# An antibody Fv against small ribosomal subunit protein uS9

Target, uS9 from Elusimicrobiota: MGKNEAVRATGRRKNAIAQVRVLPKGEGKITVNAKPVEIYFNGLPHQVRDVRSPLEVIESAKGNDYVVKVIGGGISGQAGAARHAIARALVKVDEKNKKALKAAGFLTRDPRMVERKKSGQPKARKRFQYSKR

Starting Fv (H: heavy, L: light, each numbered sequentially; target residues unprefixed): VH: EVQLQESGPSLVKPSQTLSLTCSVTGDSVTNNAWSWIRKFPGNKLEYMGYIFVDGITEYHPSLKSRISITRDTSKNQHYLQLSSVTTEDTATYYCANILGEYWGEGTLVTVSA VL: DIVLTQSPATLSVTPGDSVSLSCRASQSVEDLLHWYQQKSHESPRLLIKYASQSLSGIPSRFSGSGSGTDFTLSINSVETEDFGMYFCQQLDLDLTTFGGGTKLEIK

Predicted structure:
């Protein structure tokens, strides 16, 4: 297979950038800088979950493997950049994926920046949010 | 705090291999991705290639047959080799990190018989 | 390949003028674009990252704008120390490239 046949996309979060290459006929494996995603993020579940979350929204995405390069920023930013890159790659794979990925907020570079401009206070301001489920 | 310094010959003969060293201080060479850039007479920049944090390289297509970028973790250095040089390879050579935050001072390399 | 076209090639101005330098990409690079200054006998210096992000130690008269394919570096009230070359760079990790540069020179 030619190296130009793989679907590629870029993502960014703050000072981190990511590039993903999608390998078809895979098992949902993700490598980051040549390490399994779980190893790269030292087992931190938040970052691993963030990177994998597009695969939970698009079930067919588990049929691919993902090779990710990240650089810059911190580990949280790199996880966000990787998620953004994977989500954008999945839209390139099939445009029908766009609606679900957009609804999940995975196609915006920095969905948390809008939240940070607000107070950023813990949930002490609203009791009813604690009762969600 | 990160500092880069190029070193190597200033004069290389045609058909020889240009070999340059970039010494890194203030961080480990394995904690960043490192690139080589050159500036030709006439103020044109060419991105030559990089070695990524995982040790994988990417090179400019026009150079791919004759370029090698490597690193040595024990010396905290990375290297450029450019084989079969011609006078068209005369340039100022810079090492930098891939995001362009840190640059060496640059070293002029003249290719001349 | 992503081609970056900078214009004008040369911009002649008087100190105190405000100027804009253009960088156009052949396809969208979103905000993955850096701006550099290179004065005579110096290394390139990062001025603006990610199209519009300011940097500590860079005078506030420098600002960047744009996304996608059209990008602008603005210099409010050019100072004599600002003359030199300006380059844009796109950050596609498969093949990062520089624009051809704009020379900012005294009129």
């Amino acid at each position: 297979m030619g190296k130009n046949e793989a679907v590629r996309a870029t993502g960014r979060r703050k000072n981190a950038i990511a590039q993903v290459r999608v390998l078809p006929k895979g098992e949902g494996k993700i490598t980051v800088n040549a390490k399994p995603v779980e190893i790269y993020f030292n087992g931190l579940p938040h970052q691993v979950r963030d990177v994998r979350s597009p695969l939970e929204v698009i079930e067919s995405a588990k049929g691919n493997d993902y090779v990710v390069k990240v650089i810059g920023g911190g580990i949280s930013g790199q996880a966000g950049a990787a998620r953004h890159a994977i989500a954008r790659a999945l839209v390139k794979v099939d445009e029908k994926n766009k609606k679900a990925l957009k609804a999940a907020g995975f196609l915006t570079r920095d969905p948390r920046m809008v939240e940070r401009k607000k107070s950023g206070q813990p949930k002490a301001r609203k009791r009813f949010q604690y009762s969600k489920r | 705090e990160v500092q880069l310094q190029e070193s190597g010959p200033s004069l290389v003969k045609p058909s020889q291999t240009l070999s340059l060293t970039c010494s890194v201080t203030g961080d480990s060479v394995t904690n960043n991705a490192w690139s080589w850039i050159r500036k030709f007479p006439g103020n044109k920049l060419e991105y030559m290639g990089y070695i990524f944090v995982d040790g994988i390289t990417e090179y400019h297509p026009s150079l791919k047959s004759r370029i090698s970028i490597t690193r040595d973790t024990s010396k905290n250095q990375h290297y450029l080799q450019l084989s079969s040089v011609t006078t068209e390879d005369t340039a100022t050579y810079y090492c930098a990190n891939i995001l362009g935050e840190y640059w060496g001072e640059g070293t002029l390399v003249t290719v001349s018989a | 390949d992503i081609v970056l076209t900078q214009s004008p090639a040369t911009l002649s101005v008087t100190p105190g003028d405000s100027v804009s330098l253009s960088c156009r990409a052949s396809q969208s690079v979103e905000d993955l674009l850096h701006w550099y200054q290179q004065k005579s006998h110096e290394s390139p210096r990062l001025l603006i990252k990610y199209a519009s992000q300011s940097l500590s130690g860079i005078p506030s008269r420098f600002s960047g704008s744009g996304s996608g394919t059209d990008f602008t570096l603005s210099i409010n009230s050019v100072e004599t120390e600002d003359f030199g070359m300006y380059f844009c760079q796109q950050l596609d990790l498969d093949l990062t490239t520089f624009g051809g540069g704009t020379k900012l020179e005294i009129k």

All structures here were modeled, and every effect on binding is a prediction rather than a measurement.

## Mutant 1

For the L:Tyr50 to Arg variant, predicted affinity declined sharply. This CDR-L2 tyrosine had lain against the target's Arg12 and Asn15, hydrogen-bonding to the Asn15 backbone. With arginine, the Fv could not be placed reliably. Losing the ring probably mattered, and a positive charge beside Arg12 may have made things worse.

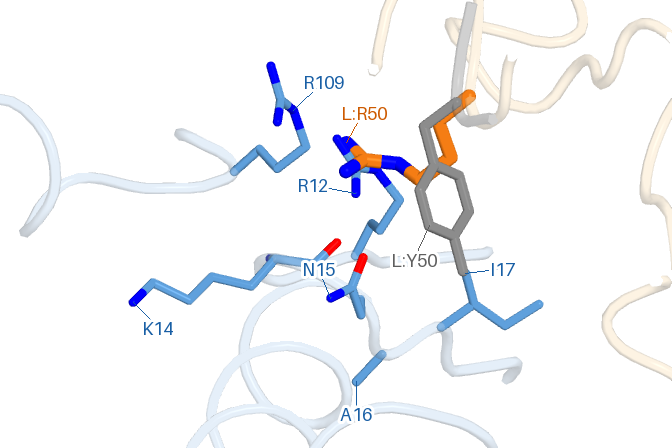
L:Tyr50 to Arg, overlaid on the earlier pose near Arg12 and Asn15, with the old side chain gray, the new one orange and target residues blue. Dashes in these pictures mark polar contacts in a single prediction; the discussion ignores those that don't recur across predictions.

## Mutant 2

After H:Asp54 to His, H:Leu99 to Arg, L:Glu30 to Trp and L:Tyr50 to Asp, the binder showed a large predicted loss in affinity. The original residues had contacted, respectively, Asn33 and Ala34, Ile71, Arg88 through a salt bridge, and Arg12 and Asn15. No dependable pose emerged, so I could not single out a cause, although a charged arginine seemed a poor partner for hydrophobic Ile71.

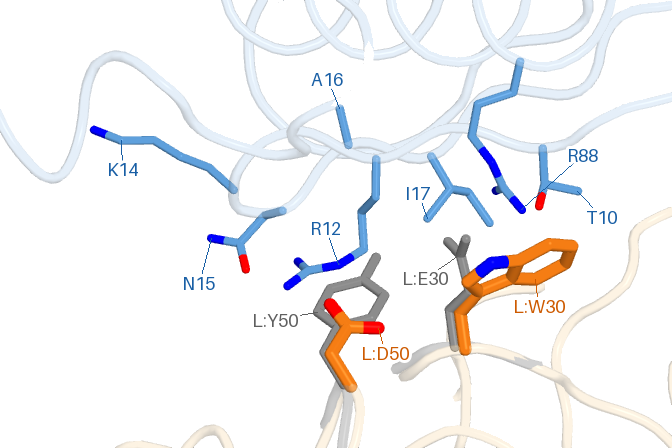
L:Tyr50 to Asp and L:Glu30 to Trp, overlaid on the earlier pose with Arg12, Asn15 and Arg88.

## Mutant 3

The computed effect of H:Ala33 to Arg, H:Tyr50 to Ile, H:Phe52 to Pro and L:Leu32 to Thr was strongly unfavorable. H:Ala33 had grazed Ile71, H:Tyr50 had hydrogen-bonded to Lys69, H:Phe52 had covered Asn33 and the strand from Lys69 to Ile71, and L:Leu32 had rested on Thr10 and Arg12. The new binding mode was uncertain; perhaps too much contact surface had been disturbed at once.

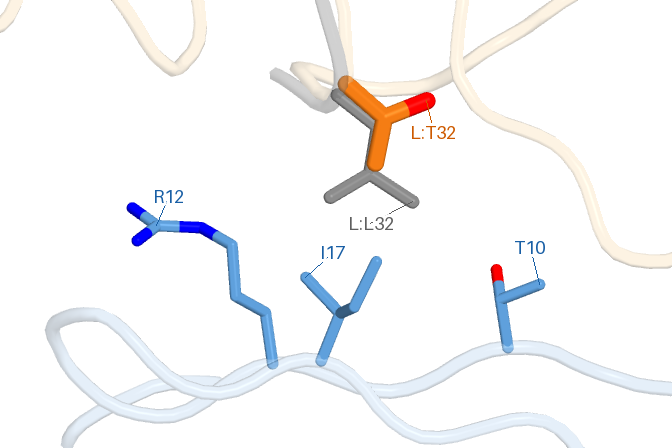
L:Leu32 to Thr, overlaid on the earlier pose beside Thr10, Arg12 and Ile17.

## Mutant 4

With H:Ile56 to Ser, predicted affinity improved. The CDR-H2 isoleucine had made no consistent contact, the serine only brushed Lys69, and H:Leu99 lost its packing on Ile71, so the contacts did not explain the gain. A small polar residue may simply have suited this edge better. This became the running best.

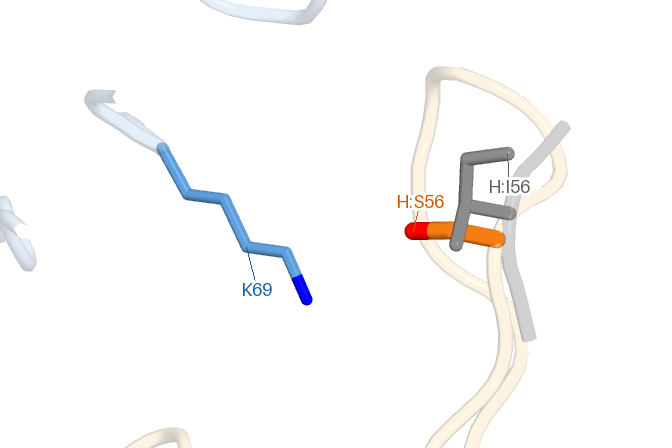
H:Ile56 to Ser, shown with the target's Lys69.

## Mutant 5

After H:Phe52 to Thr, H:Val53 to Ser, H:Asp54 to Asn and L:Leu55 to Val, modeled affinity fell far below the running best. H:Thr52 gave up the ring's packing on Lys69 and Ile71, H:Ser53 lost touch with Asn33, and H:Asn54 traded Ala34 for Tyr40 and a hydrogen bond to Asn33. Position L:55 stayed clear of the target.

The pose shifted, adding a salt bridge from L:Asp92 to Arg8 but costing light-chain packing on Arg88, Arg109 and Asn15. Those losses may have outweighed the new contacts.

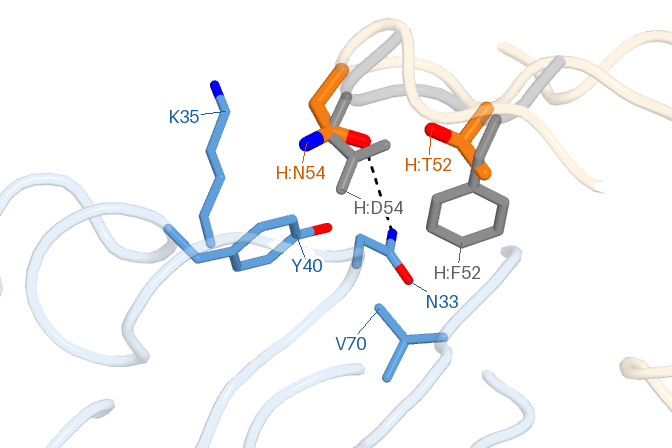
H:Phe52 to Thr and H:Asp54 to Asn near Asn33, Tyr40 and Val70, with the old binder overlaid on the new pose.

## Mutant 6

The predicted effect of H:Phe52 to Gly, H:Leu99 to His, L:Leu93 to Pro and L:Asp94 to His was heavily unfavorable. Gone were the ring on Lys69 and Ile71, a leucine skimming Ile17 and Ile71, the CDR-L3 leucine on Ile17 and Gln19, and an aspartate bonded to Arg8 and Gln19. No convincing complex formed. Glycine and proline could also have altered the loops' shapes.

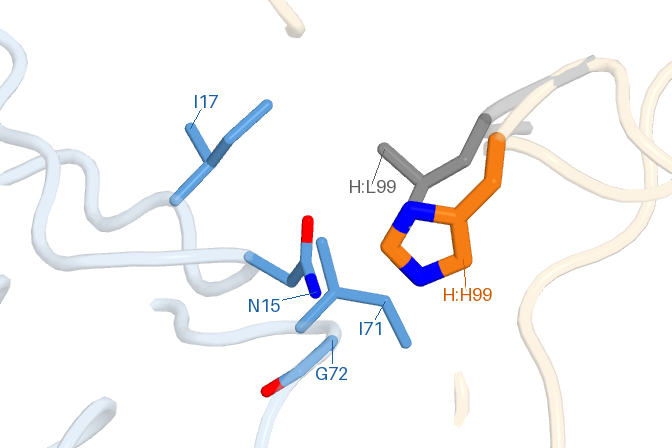
H:Leu99 to His, overlaid on the earlier pose among Asn15, Ile17, Ile71 and Gly72.

## Mutant 7

For the H:Ala33 to Asp variant, computed affinity declined steeply. Where the CDR-H1 alanine had grazed Ile71, aspartate packed against it and hydrogen-bonded to the Gly72 backbone. But the Fv moved: although H:Asp54 gained a salt bridge to Lys35, H:Phe52 came off Lys69, and L:Glu30 and L:Asp31 lost their packing on Arg88 and Arg109. With these neighbors, the new hydrogen bond apparently came at too high a price.

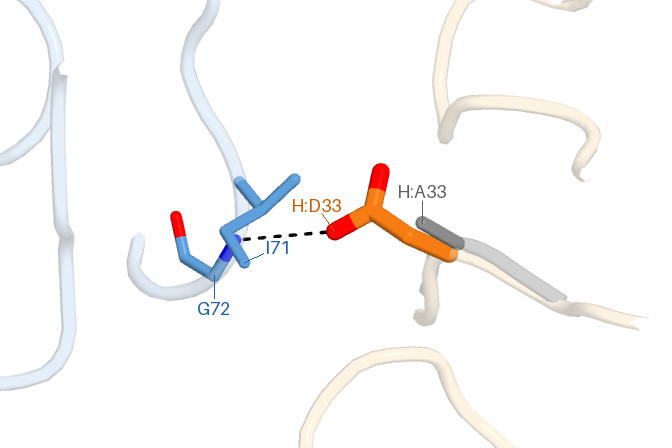
H:Ala33 to Asp beside Ile71 and Gly72, with the old binder overlaid on the new pose.

## Mutant 8

After H:Ile98 to Phe, the binder showed a predicted gain over the running best. Both CDR-H3 side chains packed on Ile71, but the ring probably offered it a broader nonpolar face. Meanwhile, L:Asp31 shifted its packing from Arg109 to Arg12. The change was carried forward.

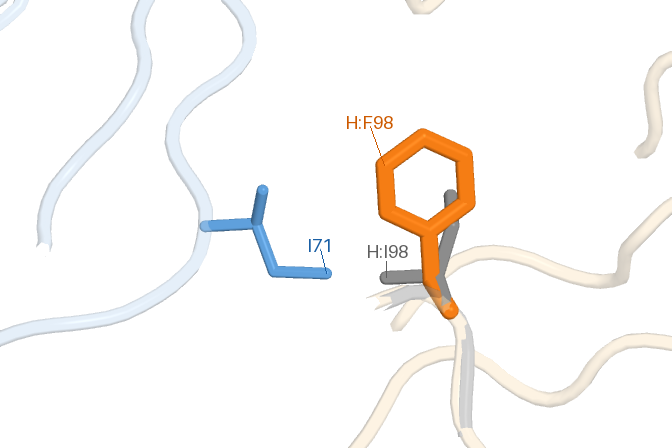
H:Ile98 to Phe beside Ile71, with the old binder overlaid on the new pose.

## Mutant 9

The computed effect of H:Ala33 to Asp, H:Phe52 to Thr, H:Leu99 to Phe and L:Leu55 to Val was favorable, and all four were kept in the running best. H:Asp33 again met Ile71 and the Gly72 backbone. H:Thr52 retained only Ile71 of the ring's partners, while H:Phe99 packed on Ile17, Ile71 and Gly72, where leucine had made glancing contacts. L:Val55 remained outside the interface.

The pose shifted, bringing H:Tyr50 onto Ile71 and letting H:Asp54 hydrogen-bond to Asn33, though H:Val53 left Asn33 and L:Asp31 lost packing on Arg12. Both H:Asp33 and H:Thr52 had appeared in much poorer mutants, so their value seemed to depend on context. Perhaps the smaller residue at H:52 and the CDR-H3 rings together accommodated the aspartate.

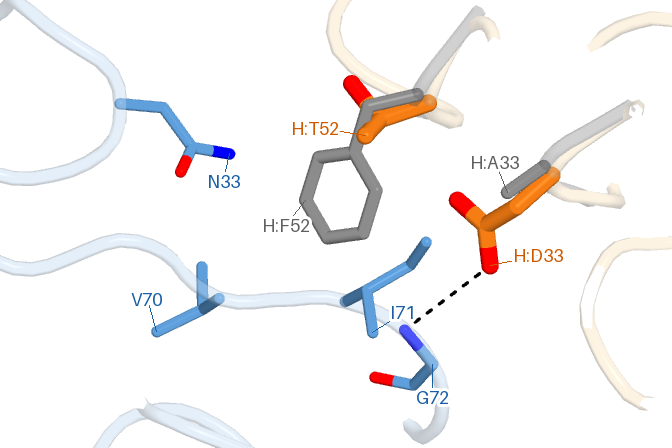
H:Phe52 to Thr and H:Ala33 to Asp near Asn33, Ile71 and Gly72, with the old binder overlaid on the new pose.

## Mutant 10

For the reversion H:Phe98 to Ile, predicted affinity declined. Isoleucine still reached Ile71, but packing was lost from H:Thr52 on Ile71, H:Asp54 on Asn33 and L:Leu93 on Ile17. New light-chain contacts with Thr10 and Ile17 evidently did not compensate. The ring, now favored in two backgrounds, may have helped seat the surrounding loops.

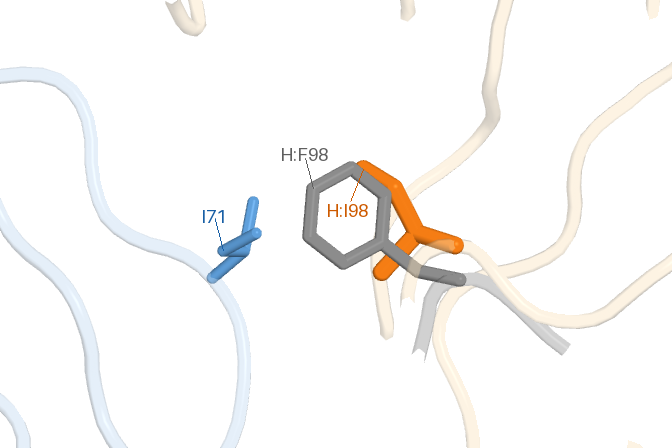
H:Phe98 to Ile, shown with the target's Ile71.

## Mutant 11

After H:Asn31 to Ser, modeled affinity was about level with the running best. Neither side chain made lasting contact from this CDR-H1 position, which likely explained the indifference. The asparagine stayed.

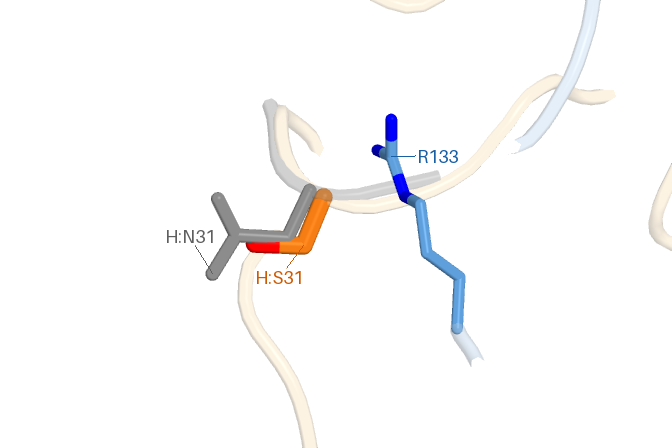
H:Asn31 to Ser, shown with the target's Arg133.

## Mutant 12

The predicted effect of H:Asp33 to Ala, H:Thr52 to Leu, H:Val53 to Ser and H:Ser56 to Asn was strongly unfavorable. H:Ala33 kept Ile71 but could not hydrogen-bond to Gly72. H:Leu52 reached Asn33 as well as Ile71, H:Asn56 bonded to the Asn33 backbone where serine had packed, and H:53 stayed out of contact. H:Asp54, however, lost both Asn33 and Tyr40. The bulkier neighbors may have displaced it, though I could not separate that from losing the Gly72 bond.

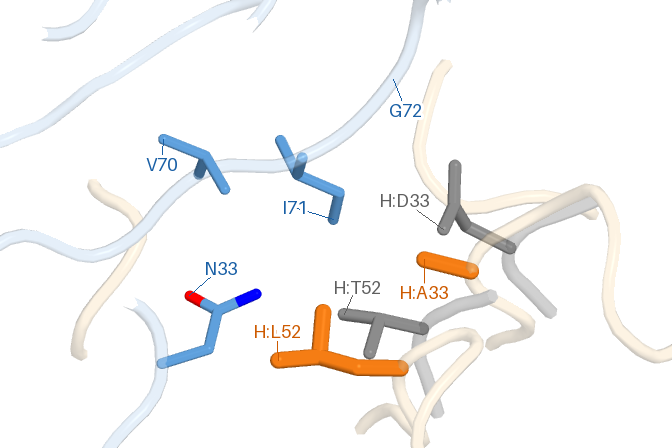
H:Thr52 to Leu and H:Asp33 to Ala beside Asn33, Val70, Ile71 and Gly72.

## Mutant 13

For the L:Asp94 to Asn variant, computed affinity held steady. The aspartate's salt bridges to Arg8 and Lys69 gave way to packing and a hydrogen bond with Lys69, and L:Asp92 also lost its bridge to Arg8. These ion pairs may have contributed little net energy, as is common at protein surfaces. The running best kept its aspartate.

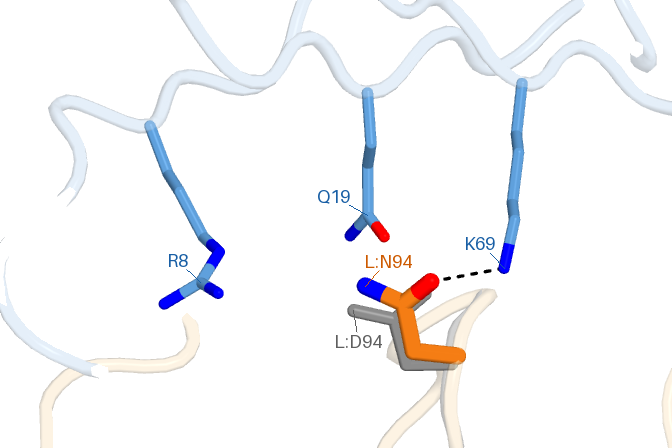
L:Asp94 to Asn beside Arg8, Gln19 and Lys69.

## Mutant 14

After H:Asn31 to Phe, H:Asp54 to Thr, H:Phe98 to Met and L:Asp92 to Lys, the binder showed a large predicted loss relative to the running best. H:Asn31 had been free, but H:Asp54 had held Asn33 and Tyr40, H:Phe98 had covered Ile71, and L:Asp92 had bonded to Arg8 and Gln19. The mutant found no trustworthy pose. Lysine facing Arg8 was one plausible cause, and losing the ring another.

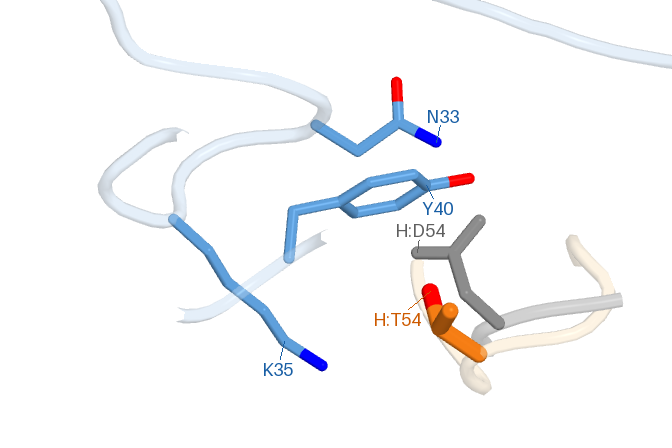
H:Asp54 to Thr, overlaid on the earlier pose near Asn33, Lys35 and Tyr40.

## Mutant 15

The modeled effect of H:Phe98 to Tyr, H:Phe99 to Leu, L:Tyr50 to Phe and L:Leu91 to Tyr was unfavorable. H:Tyr98 kept Ile71 and added Gly72 and a hydrogen bond to the Asn15 backbone. L:Phe50 extended from Arg12 to Asn15 and Ile17, and L:Tyr91 firmed up a faint contact with Ile17. H:Leu99, however, merely brushed Asn15, abandoning Ile17, Ile71 and Gly72. That loss seemed the likeliest cause, though it was not isolated.

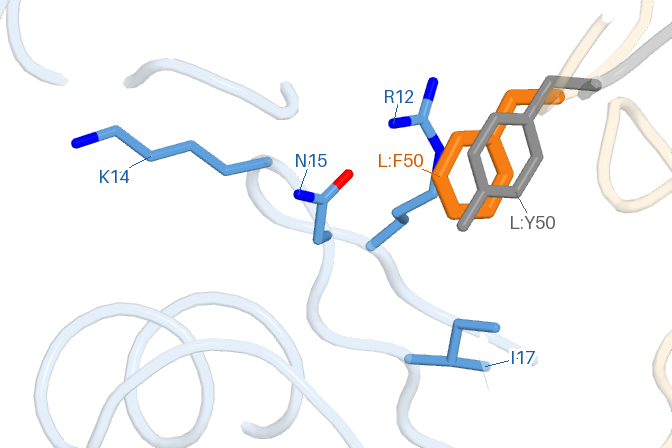
L:Tyr50 to Phe beside Arg12, Lys14, Asn15 and Ile17.

## What this target wants

The best design overall was mutant 9, with a confidently modeled interface and far better predicted binding than the start. It carried H:Asp33, H:Thr52, H:Ser56, H:Phe98, H:Phe99 and L:Val55.

Final Fv: VH: EVQLQESGPSLVKPSQTLSLTCSVTGDSVTNNDWSWIRKFPGNKLEYMGYITVDGSTEYHPSLKSRISITRDTSKNQHYLQLSSVTTEDTATYYCANFFGEYWGEGTLVTVSA VL: DIVLTQSPATLSVTPGDSVSLSCRASQSVEDLLHWYQQKSHESPRLLIKYASQSVSGIPSRFSGSGSGTDFTLSINSVETEDFGMYFCQQLDLDLTTFGGGTKLEIK

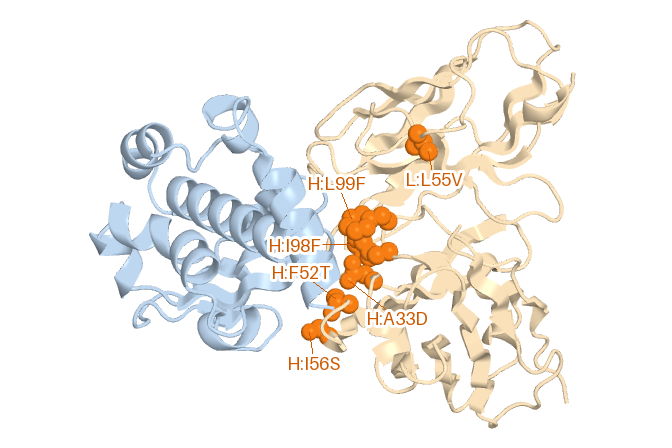
The final complex, with the target pale blue, the binder pale orange and side chains that differ from the start as orange spheres.

The predictions favored nonpolar cover over the target's strand residues Ile71 and Ile17. Phenylalanine at H:98 had the clearest support, and was joined by H:Phe99, H:Tyr50 and L:Leu93. H:Asp33 bonding to the Gly72 backbone was favored only in company, alongside H:Thr52 and the CDR-H3 rings. Near the loop residue Asn33, the preferred arrangement had a small serine at H:56 and a hydrogen-bonding aspartate at H:54.

Around this core, acidic side chains met the target's basic ones: L:Glu30 with Arg88, L:Asp31 with Arg12 and Arg109, L:Asp92 with Arg8, and H:Glu58 with Lys69. Their individual worth was untested, and L:94 accepted a neutral amide as readily as an acid.

The predictions argued against trading the L:50 ring on Arg12 for a charged residue, shrinking the CDR-H3 rings, or adding H:Asp33 without its neighbors. Every mutant that introduced arginine or lysine at this basic surface also fared badly, although most carried other changes too.